Designing a minibinder against a bacterial Clan AA aspartic protease

A methionine on a helix of the target, a bacterial Clan AA aspartic protease, lies where two helices of an 84-residue minibinder meet its surface. Its flexible, nonpolar side chain touches both. All structures and binding effects described here are computed rather than measured, and may be mistaken.

The target sequence is: MGLTYAELKIENLFNNRSLQISALVDSGSVFMTIPEHIAAQLGFDSEEASTREVVLANAHRAVVPMVGPVRVWFGGRYCDLSALVLGDEPLLGAVPMEMMDLVRSPATQNLSVNPASPYIPVALTK

The starting binder sequence is: SELMRRRMLEFKDHAYSIFEIAENMVNQLREKGEASEEIEDAFALLRRRFNDVKEAYEDGDAEAAEQAVHNFVAAYRALQRRMN

Predicted structure:
């Protein structure tokens, strides 16, 4: 089983800072998750952020910062949501994938925009 | 079932955040006179689906909550298409 990474742009909608990031595609996770150093580069103050209790893979509970709003881009699609500040690499979970109508190819494991989606990419409208 | 209940709670928390972000964006469009009838209809649907999520959570029906979240995300995509 190989790991799948997605190349994303993530924006802090409050200050318009953005970063290109490589996020692990993890359909077993619900959330968009970013490490502290990414949150800081985007201009979020994680120590002043609201928090959420989450259940970790080891079944222990943790209280982690939640930052946002962020805009996450893939393939001309985007979604706006909050991100958890947790871990040492970005994770792209099931909710942002479904919000952007992304699918994973069974043959290549690559992430792509659902070809049946009626969404017109923003780039085509400018 | 227990895993499904945990995921339902996580989805509820995210749905709240997603709805507030969408509401703020529609309000910005309203202030600019750019909230078309299509945008308002899509947002009304999103609000209805958000309320369905809250109700399913309060009822404790994990299967209904999972379906309500999928319906909510579908309404989000419909609104997003109209805003672009």
């Amino acid at each position: 089983m190989g790991l799948t990474y997605a190349e994303l742009k993530i924006e802090n909608l409050f200050n318009n800072r953005s970063l290109q990031i490589s996020a692990l595609v993890d359909s077993g996770s619900v959330f968009m998750t970013i490490p502290e150093h990414i949150a800081a580069q985007l201009g979020f103050d994680s120590e002043e952020a609201s928090t959420r209790e989450v259940v970790l893979a080891n079944a222990h509970r943790a209280v982690v910062p939640m930052v946002g709003p962020v805009r996450v881009w893939f393939g001309g699609r985007y979604c706006d949501l909050s991100a958890l500040v947790l871990g040492d690499e970005p994770l792209l979970g099931a909710v942002p994938m479904e919000m952007m109508d992304l699918v994973r190819s069974p043959a290549t494991q690559n992430l792509s925009v659902n070809p049946a989606s009626p969404y017109i990419p923003v780039a085509l409208t400018k | 079932s227990e895993l499904m209940r945990r995921r339902m709670l996580e989805f509820k928390d995210h749905a709240y955040s997603i709805f507030e972000i969408a509401e703020n964006m529609v309000n910005q469009l309203r202030e600019k006179g750019e909230a078309s009838e299509e945008i308002e209809d899509a947002f009304a649907l999103l609000r209805r689906r958000f309320n369905d999520v809250k109700e399913a959570y309060e009822d404790g029906d994990a299967e209904a909550a999972e379906q309500a979240v999928h319906n909510f995300v579908a309404a989000y995509r419909a609104l997003q298409r109209r805003m672009n």

That methionine is target M99, contacted by binder I18 on helix 1 and by V73, Y76 and R77 on helix 3. Helix 1 also covers the target loop at V30 and F31 and the strand at D80 and L81. Each variant changes the binder and is compared with the baseline, the best design so far, which is initially the starting sequence.

If D13P/Q80R were introduced, binding would probably be severely compromised. In the baseline, binder D13 on helix 1 grazes target R52, while Q80 on helix 3 rests against target Y78 and hydrogen-bonds to its backbone. The variant has no reliable placement on the target. Proline tends to disrupt helices, but either substitution could be responsible.

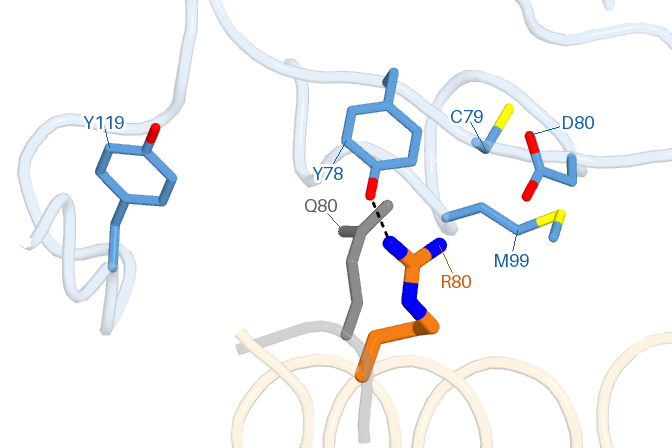
Q80R near target Y78, D80 and Y119, with the old side chain gray, the new one orange and target residues blue. Throughout, dashed lines are the polar contacts of just the one model drawn; a bond that most other predictions lack is treated as absent in the text.

The binder bearing D13E/I21N is predicted to fall far below the baseline. Binder I21, on helix 1, normally nestles against target P69, D80 and L81, and the variant's position is uncertain. Putting a polar amide against proline and leucine is a plausible cost, although D13E may contribute.

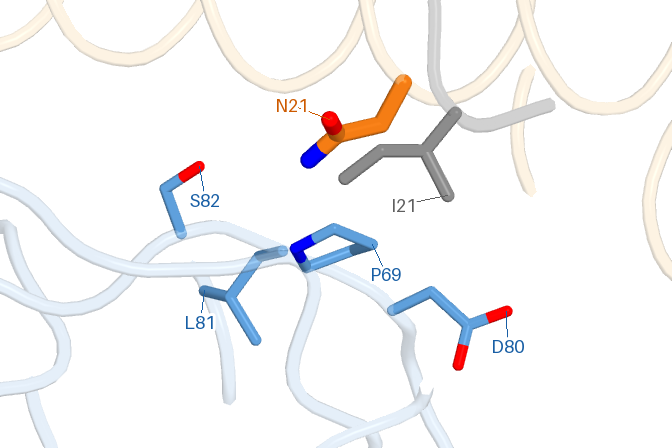
I21N beside target P69, D80 and L81.

For Y76L, the prediction is much weaker binding. Binder Y76, on helix 3, lies against target C79 and M99 and hydrogen-bonds to the backbone of D80. With leucine, no convincing complex emerges, suggesting that the ring's reach, its hydroxyl or both are needed.

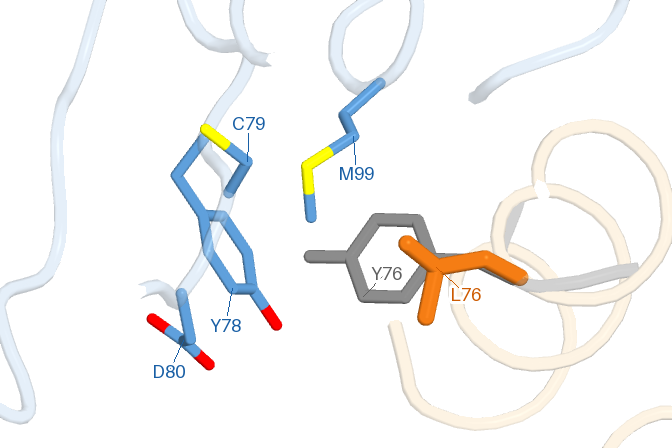
Y76L laid onto the baseline pose, with target C79, D80 and M99.

If R77H were made, binding would probably suffer greatly. Binder R77, on helix 3, hydrogen-bonds to the backbone of target E98 and contacts M99 and D101. The variant cannot be placed reliably, perhaps because histidine is too short, and too seldom charged, to serve this acidic patch.

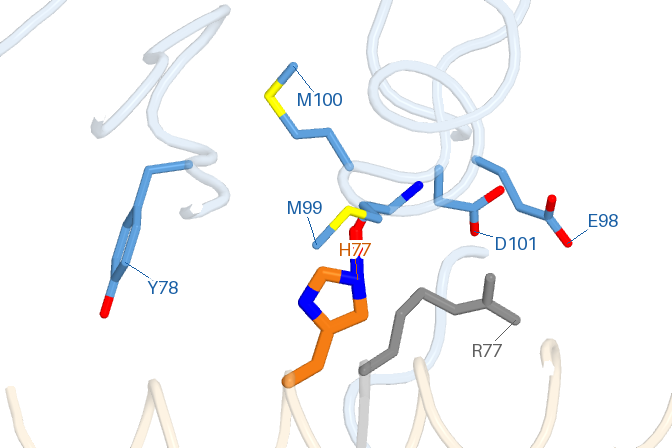
R77H near target E98, M99 and D101.

The binder bearing Q80Y is expected to underperform the baseline by a wide margin. The glutamine that meets the backbone of target Y78 gives way to a bulky ring, and the binding arrangement becomes uncertain. Tyrosine may be hard to accommodate beside this strand.

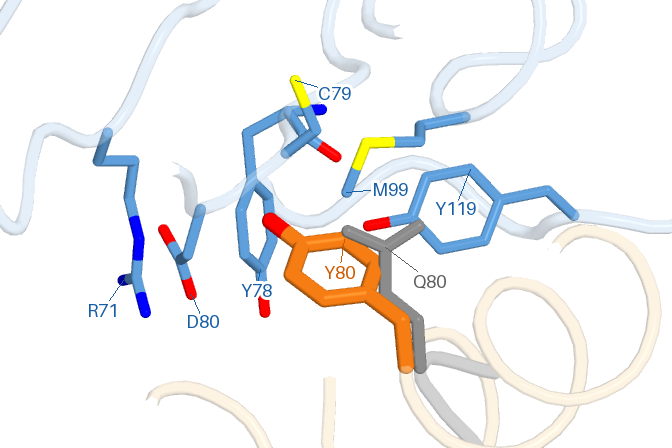
Q80Y superimposed on the baseline pose, with target R71, Y78 and Y119.

For E10D/I18Y, the computed verdict is greatly weakened binding. On helix 1 of the baseline, E10 touches target V30 and F31, and I18 touches target M99. The variant yields no dependable pose. Aspartate may fall short or tyrosine may crowd the methionine, but the pair cannot separate these explanations.

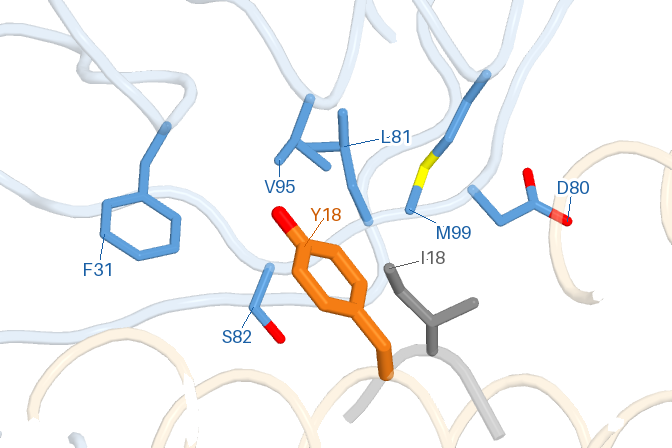
I18Y among target F31, L81, V95 and M99.

With F11M/V73R, binding would probably be badly compromised. Binder F11, on helix 1, contacts target V30 and V95, while V73, on helix 3, contacts target E98 and M99. No trustworthy arrangement remains. A long, charged arginine could be costly against methionine, though the loss of the phenyl ring is not examined separately.

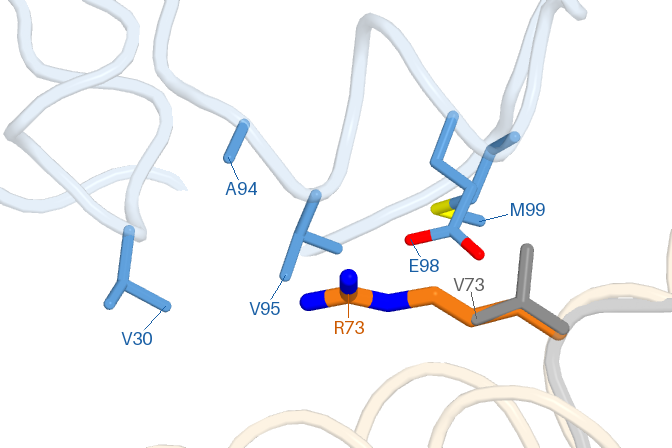
V73R laid onto the baseline pose, near target V95, E98 and M99.

The binder bearing R77S is predicted to trail the baseline badly. Serine is probably too short to reproduce arginine's bond to the backbone of target E98, and the complex is again poorly defined. Together with histidine, it suggests that length, positive charge or both matter here.

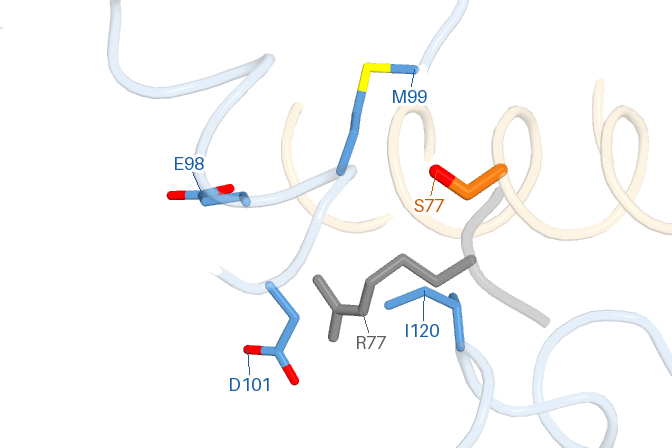
R77S with target E98, M99 and D101.

For I18T/Q80M, predicted binding is far weaker. The pair shrinks a side chain facing target M99 and removes the amide beside target Y78, leaving no credible pose. Neither substitution can be blamed individually from this result.

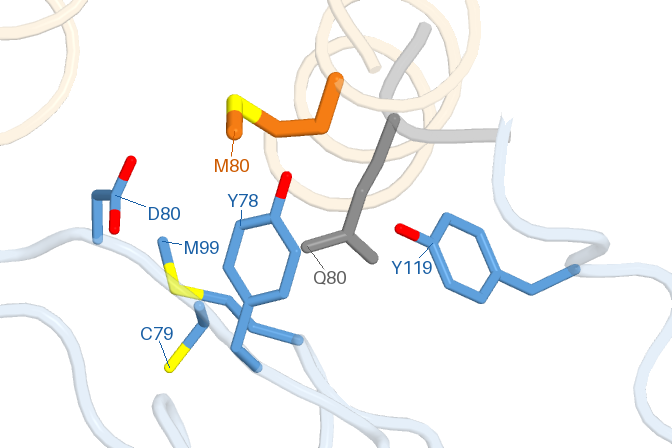
Q80M near target Y78, C79 and D80.

If R81V/N84M were introduced, binding would probably be about the same. Binder R81, on helix 3, only brushes target P118, whereas valine rests on target Y119. At the binder's tail, methionine gives up the hydrogen bond from N84 to target Y78 but touches both Y78 and Y119. Added nonpolar contact may offset the lost bond. The pair is not kept.

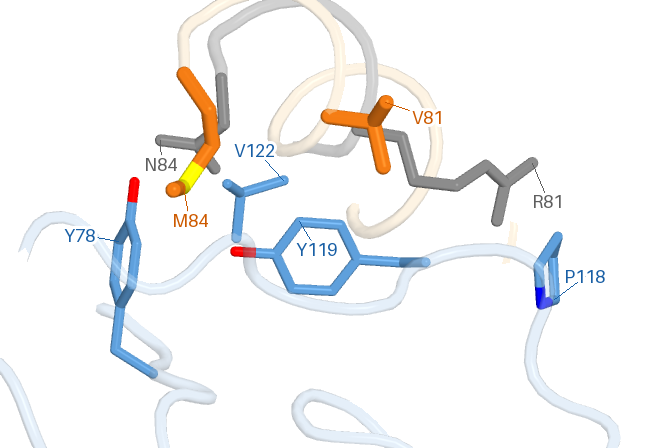
R81V/N84M beside target Y78, P118 and Y119.

The binder bearing I21L/Q80M is predicted to perform far worse than the baseline, still the starting design. Its placement is unresolved. Leucine changes the branching presented to target P69 and L81, while methionine again removes the amide near target Y78. Every replacement of binder Q80 has accompanied a large drop, but only Q80Y stands alone.

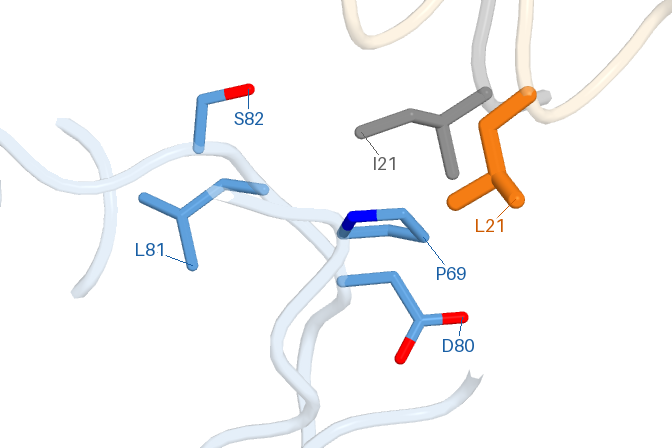
I21L with target P69, D80 and L81.

For R6M/A22Q, the prediction is improved binding, and this becomes the baseline. Both positions lie on helix 1. Binder R6 scarcely reaches target V55, whereas methionine settles against V55 and R61, plausibly adding nonpolar contact and relieving repulsion between arginines. Binder Q22 gains a faint touch on target D80, so the credit cannot be assigned. Elsewhere, binder E10 gains a hydrogen bond to the backbone of target V55, and H14 reaches target L81 and V95. Binder Q80 lets go of target Y78, so that contact is evidently dispensable here.

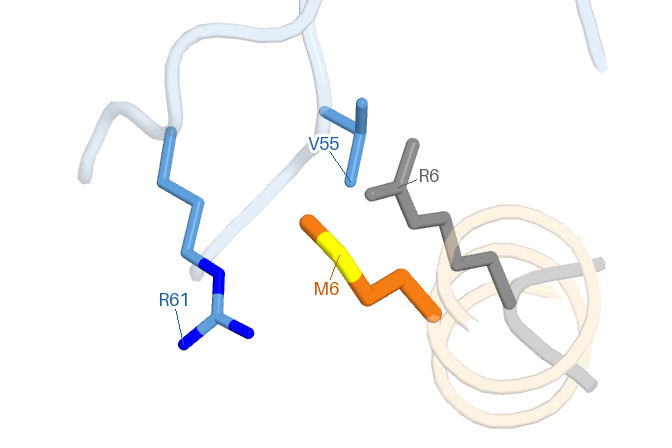
R6M beside target V55 and R61.

If E10D/I21V were added, binding would probably be compromised. Binder E10 contacts target F31, V54 and the backbone of V55, but aspartate holds none of them. Valine at binder position 21 keeps target P69 and loses D80 and L81. Both side chains seem too short. The binder shifts, and although its R77 gains a salt bridge with target D101, M6 leaves target V55 and R61, and R7 loses a hydrogen bond to the backbone of target G28.

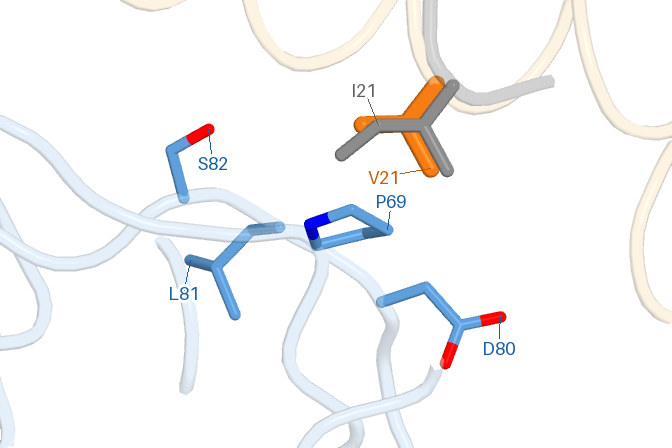
I21V near target P69, D80 and L81.

The binder bearing R7V/I21V is expected to fall far short of the baseline. On helix 1, a valine side chain cannot supply the bond from binder R7 to target G28, and position 21 is shortened again. The lack of a settled pose may reflect weakening at well-separated points along the helix.

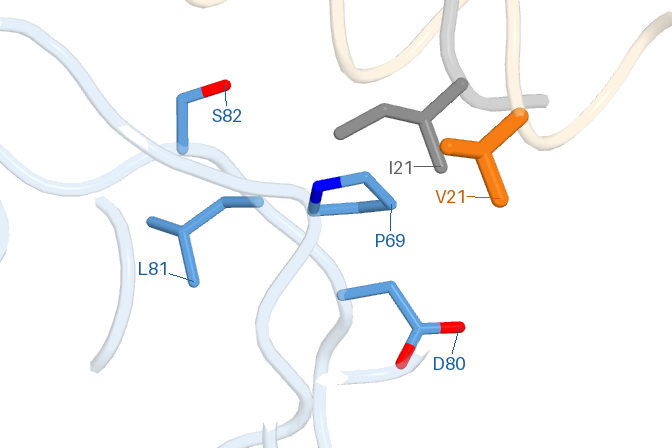
I21V with target P69, D80, L81 and S82.

For A64E/H70R, computed binding is weaker. Both sit on helix 3, where position 64 makes no lasting target contact in either form. Binder H70 lightly touches target E98, and arginine fails to engage it despite the opposite charge. The binder shifts, separating its M6, R7 and F11 from target R61, G28 and V30, respectively. The local contacts do not explain that movement.

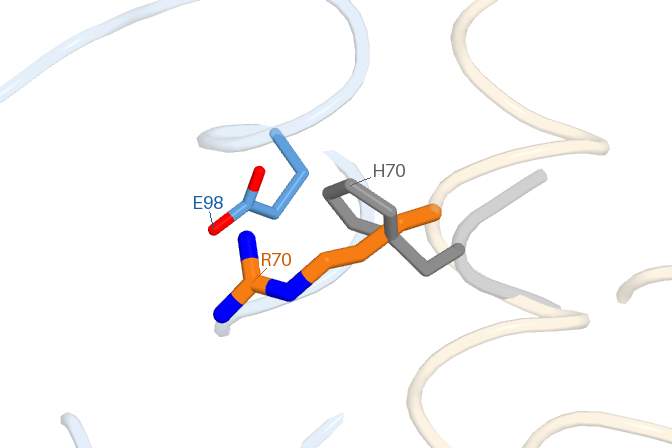
H70R beside target E98.

With F11L/R82E, binding would probably be greatly improved, and both substitutions join the baseline. Binder L11 keeps phenylalanine's contact with target V30 but loses V95. Position 82, on helix 3, has no steady target contact before or after, and binder R7 loses its bond to target G28. These contacts do not explain the gain. A smaller side chain may seat better, or the charge reversal may help indirectly.

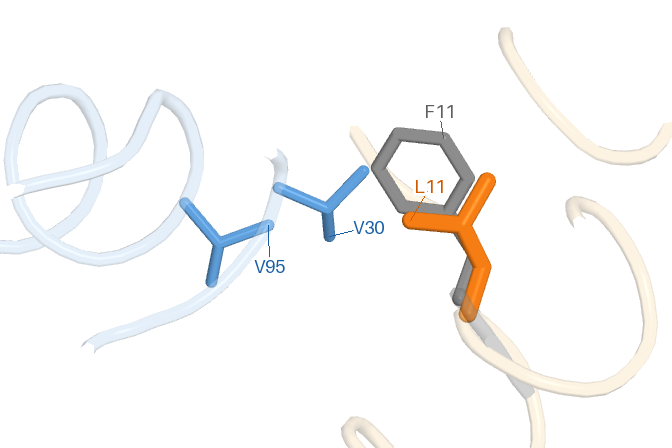
F11L near target V30 and V95.

The binder bearing D13Q/H70K is predicted to underperform this baseline severely. Binder D13 rests against target R52, whereas glutamine only skims target F31 and E53. Lysine turns the hydrogen bond from binder H70 to target E98 into a salt bridge, and binder L3 loses target V55. Removing a negative charge near R52 may be the cost. In any case, a new salt bridge does not guarantee a better design.

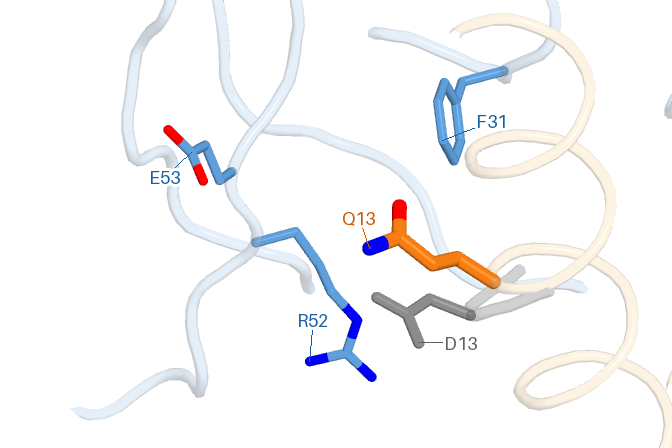
D13Q among target F31, R52 and E53.

For E2D/R49K, predicted binding is essentially unchanged, and the baseline stands. Shortening binder E2, on helix 1, removes a marginal contact with target R61, while position 49, on helix 2, stays out of the interface. Binder L3, M6 and E10 lose contact with target V55, R61 and V54, respectively, suggesting some tolerance along this edge.

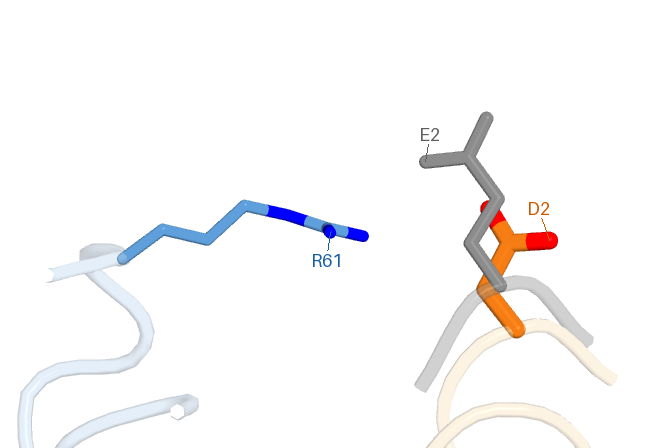
E2D beside target R61.

If I18T were made alone, binding would probably be greatly improved, and it is carried forward. Threonine only grazes target M99, where isoleucine sits against it. However, binder M6 gains target V54, and R7 regains target V30 and the backbone of G28. The smaller side chain may let helix 1 settle more favorably. The earlier drop with I18T/Q80M could therefore reflect Q80M or the different baseline.

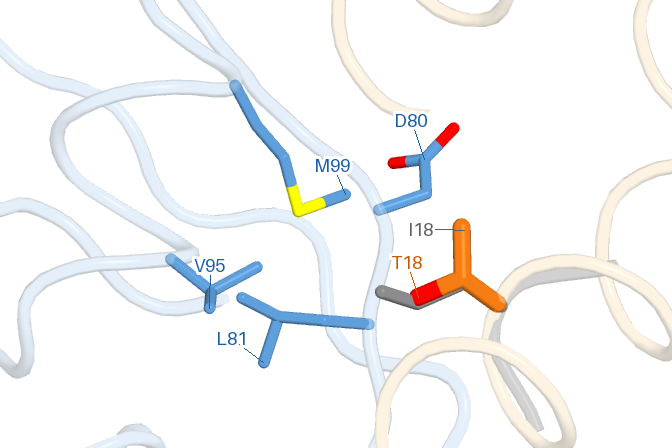
I18T near target L81, V95 and M99.

The best design overall carries R6M/F11L/I18T/A22Q/R82E. It is predicted to bind far better than the start, with a confidently modelled interface.

Its sequence is: SELMRMRMLELKDHAYSTFEIQENMVNQLREKGEASEEIEDAFALLRRRFNDVKEAYEDGDAEAAEQAVHNFVAAYRALQREMN

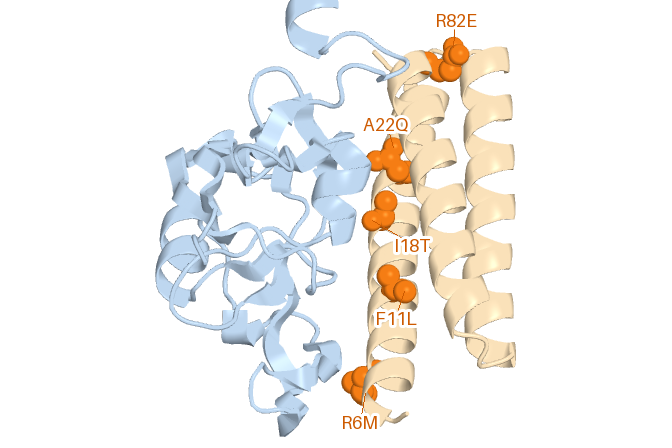
The final complex, with the target pale blue, the binder pale orange and side chains that differ from the start as orange spheres.

The predictions favor a binder that combines nonpolar packing with hydrogen bonds to the target's backbone. The clearest evidence is on helix 3, where Y76 spans target C79, D80 and M99, and R77 reaches target E98, M99 and D101. Binder H70 and V73 support them at target E98. On helix 1, paired substitutions suggest keeping the reach of R7 and E10 toward target G28 and V55, an acidic D13 beside target R52, and isoleucine at 21 against target P69 and L81. Threonine is favored at binder position 18 in the final setting, while M6 and L11 supply nonpolar contact but share their credit with Q22 and E82.

The predictions disfavor the smaller replacements tried at binder positions 76 and 77, and tyrosine at 80. Less directly, they argue against proline within helix 1, shortening at 7, 10 or 21, and bulky replacements at 18 or 73. Around target M99, they appear to reward a fit that lets both helices sit well, even where an individual contact becomes lighter.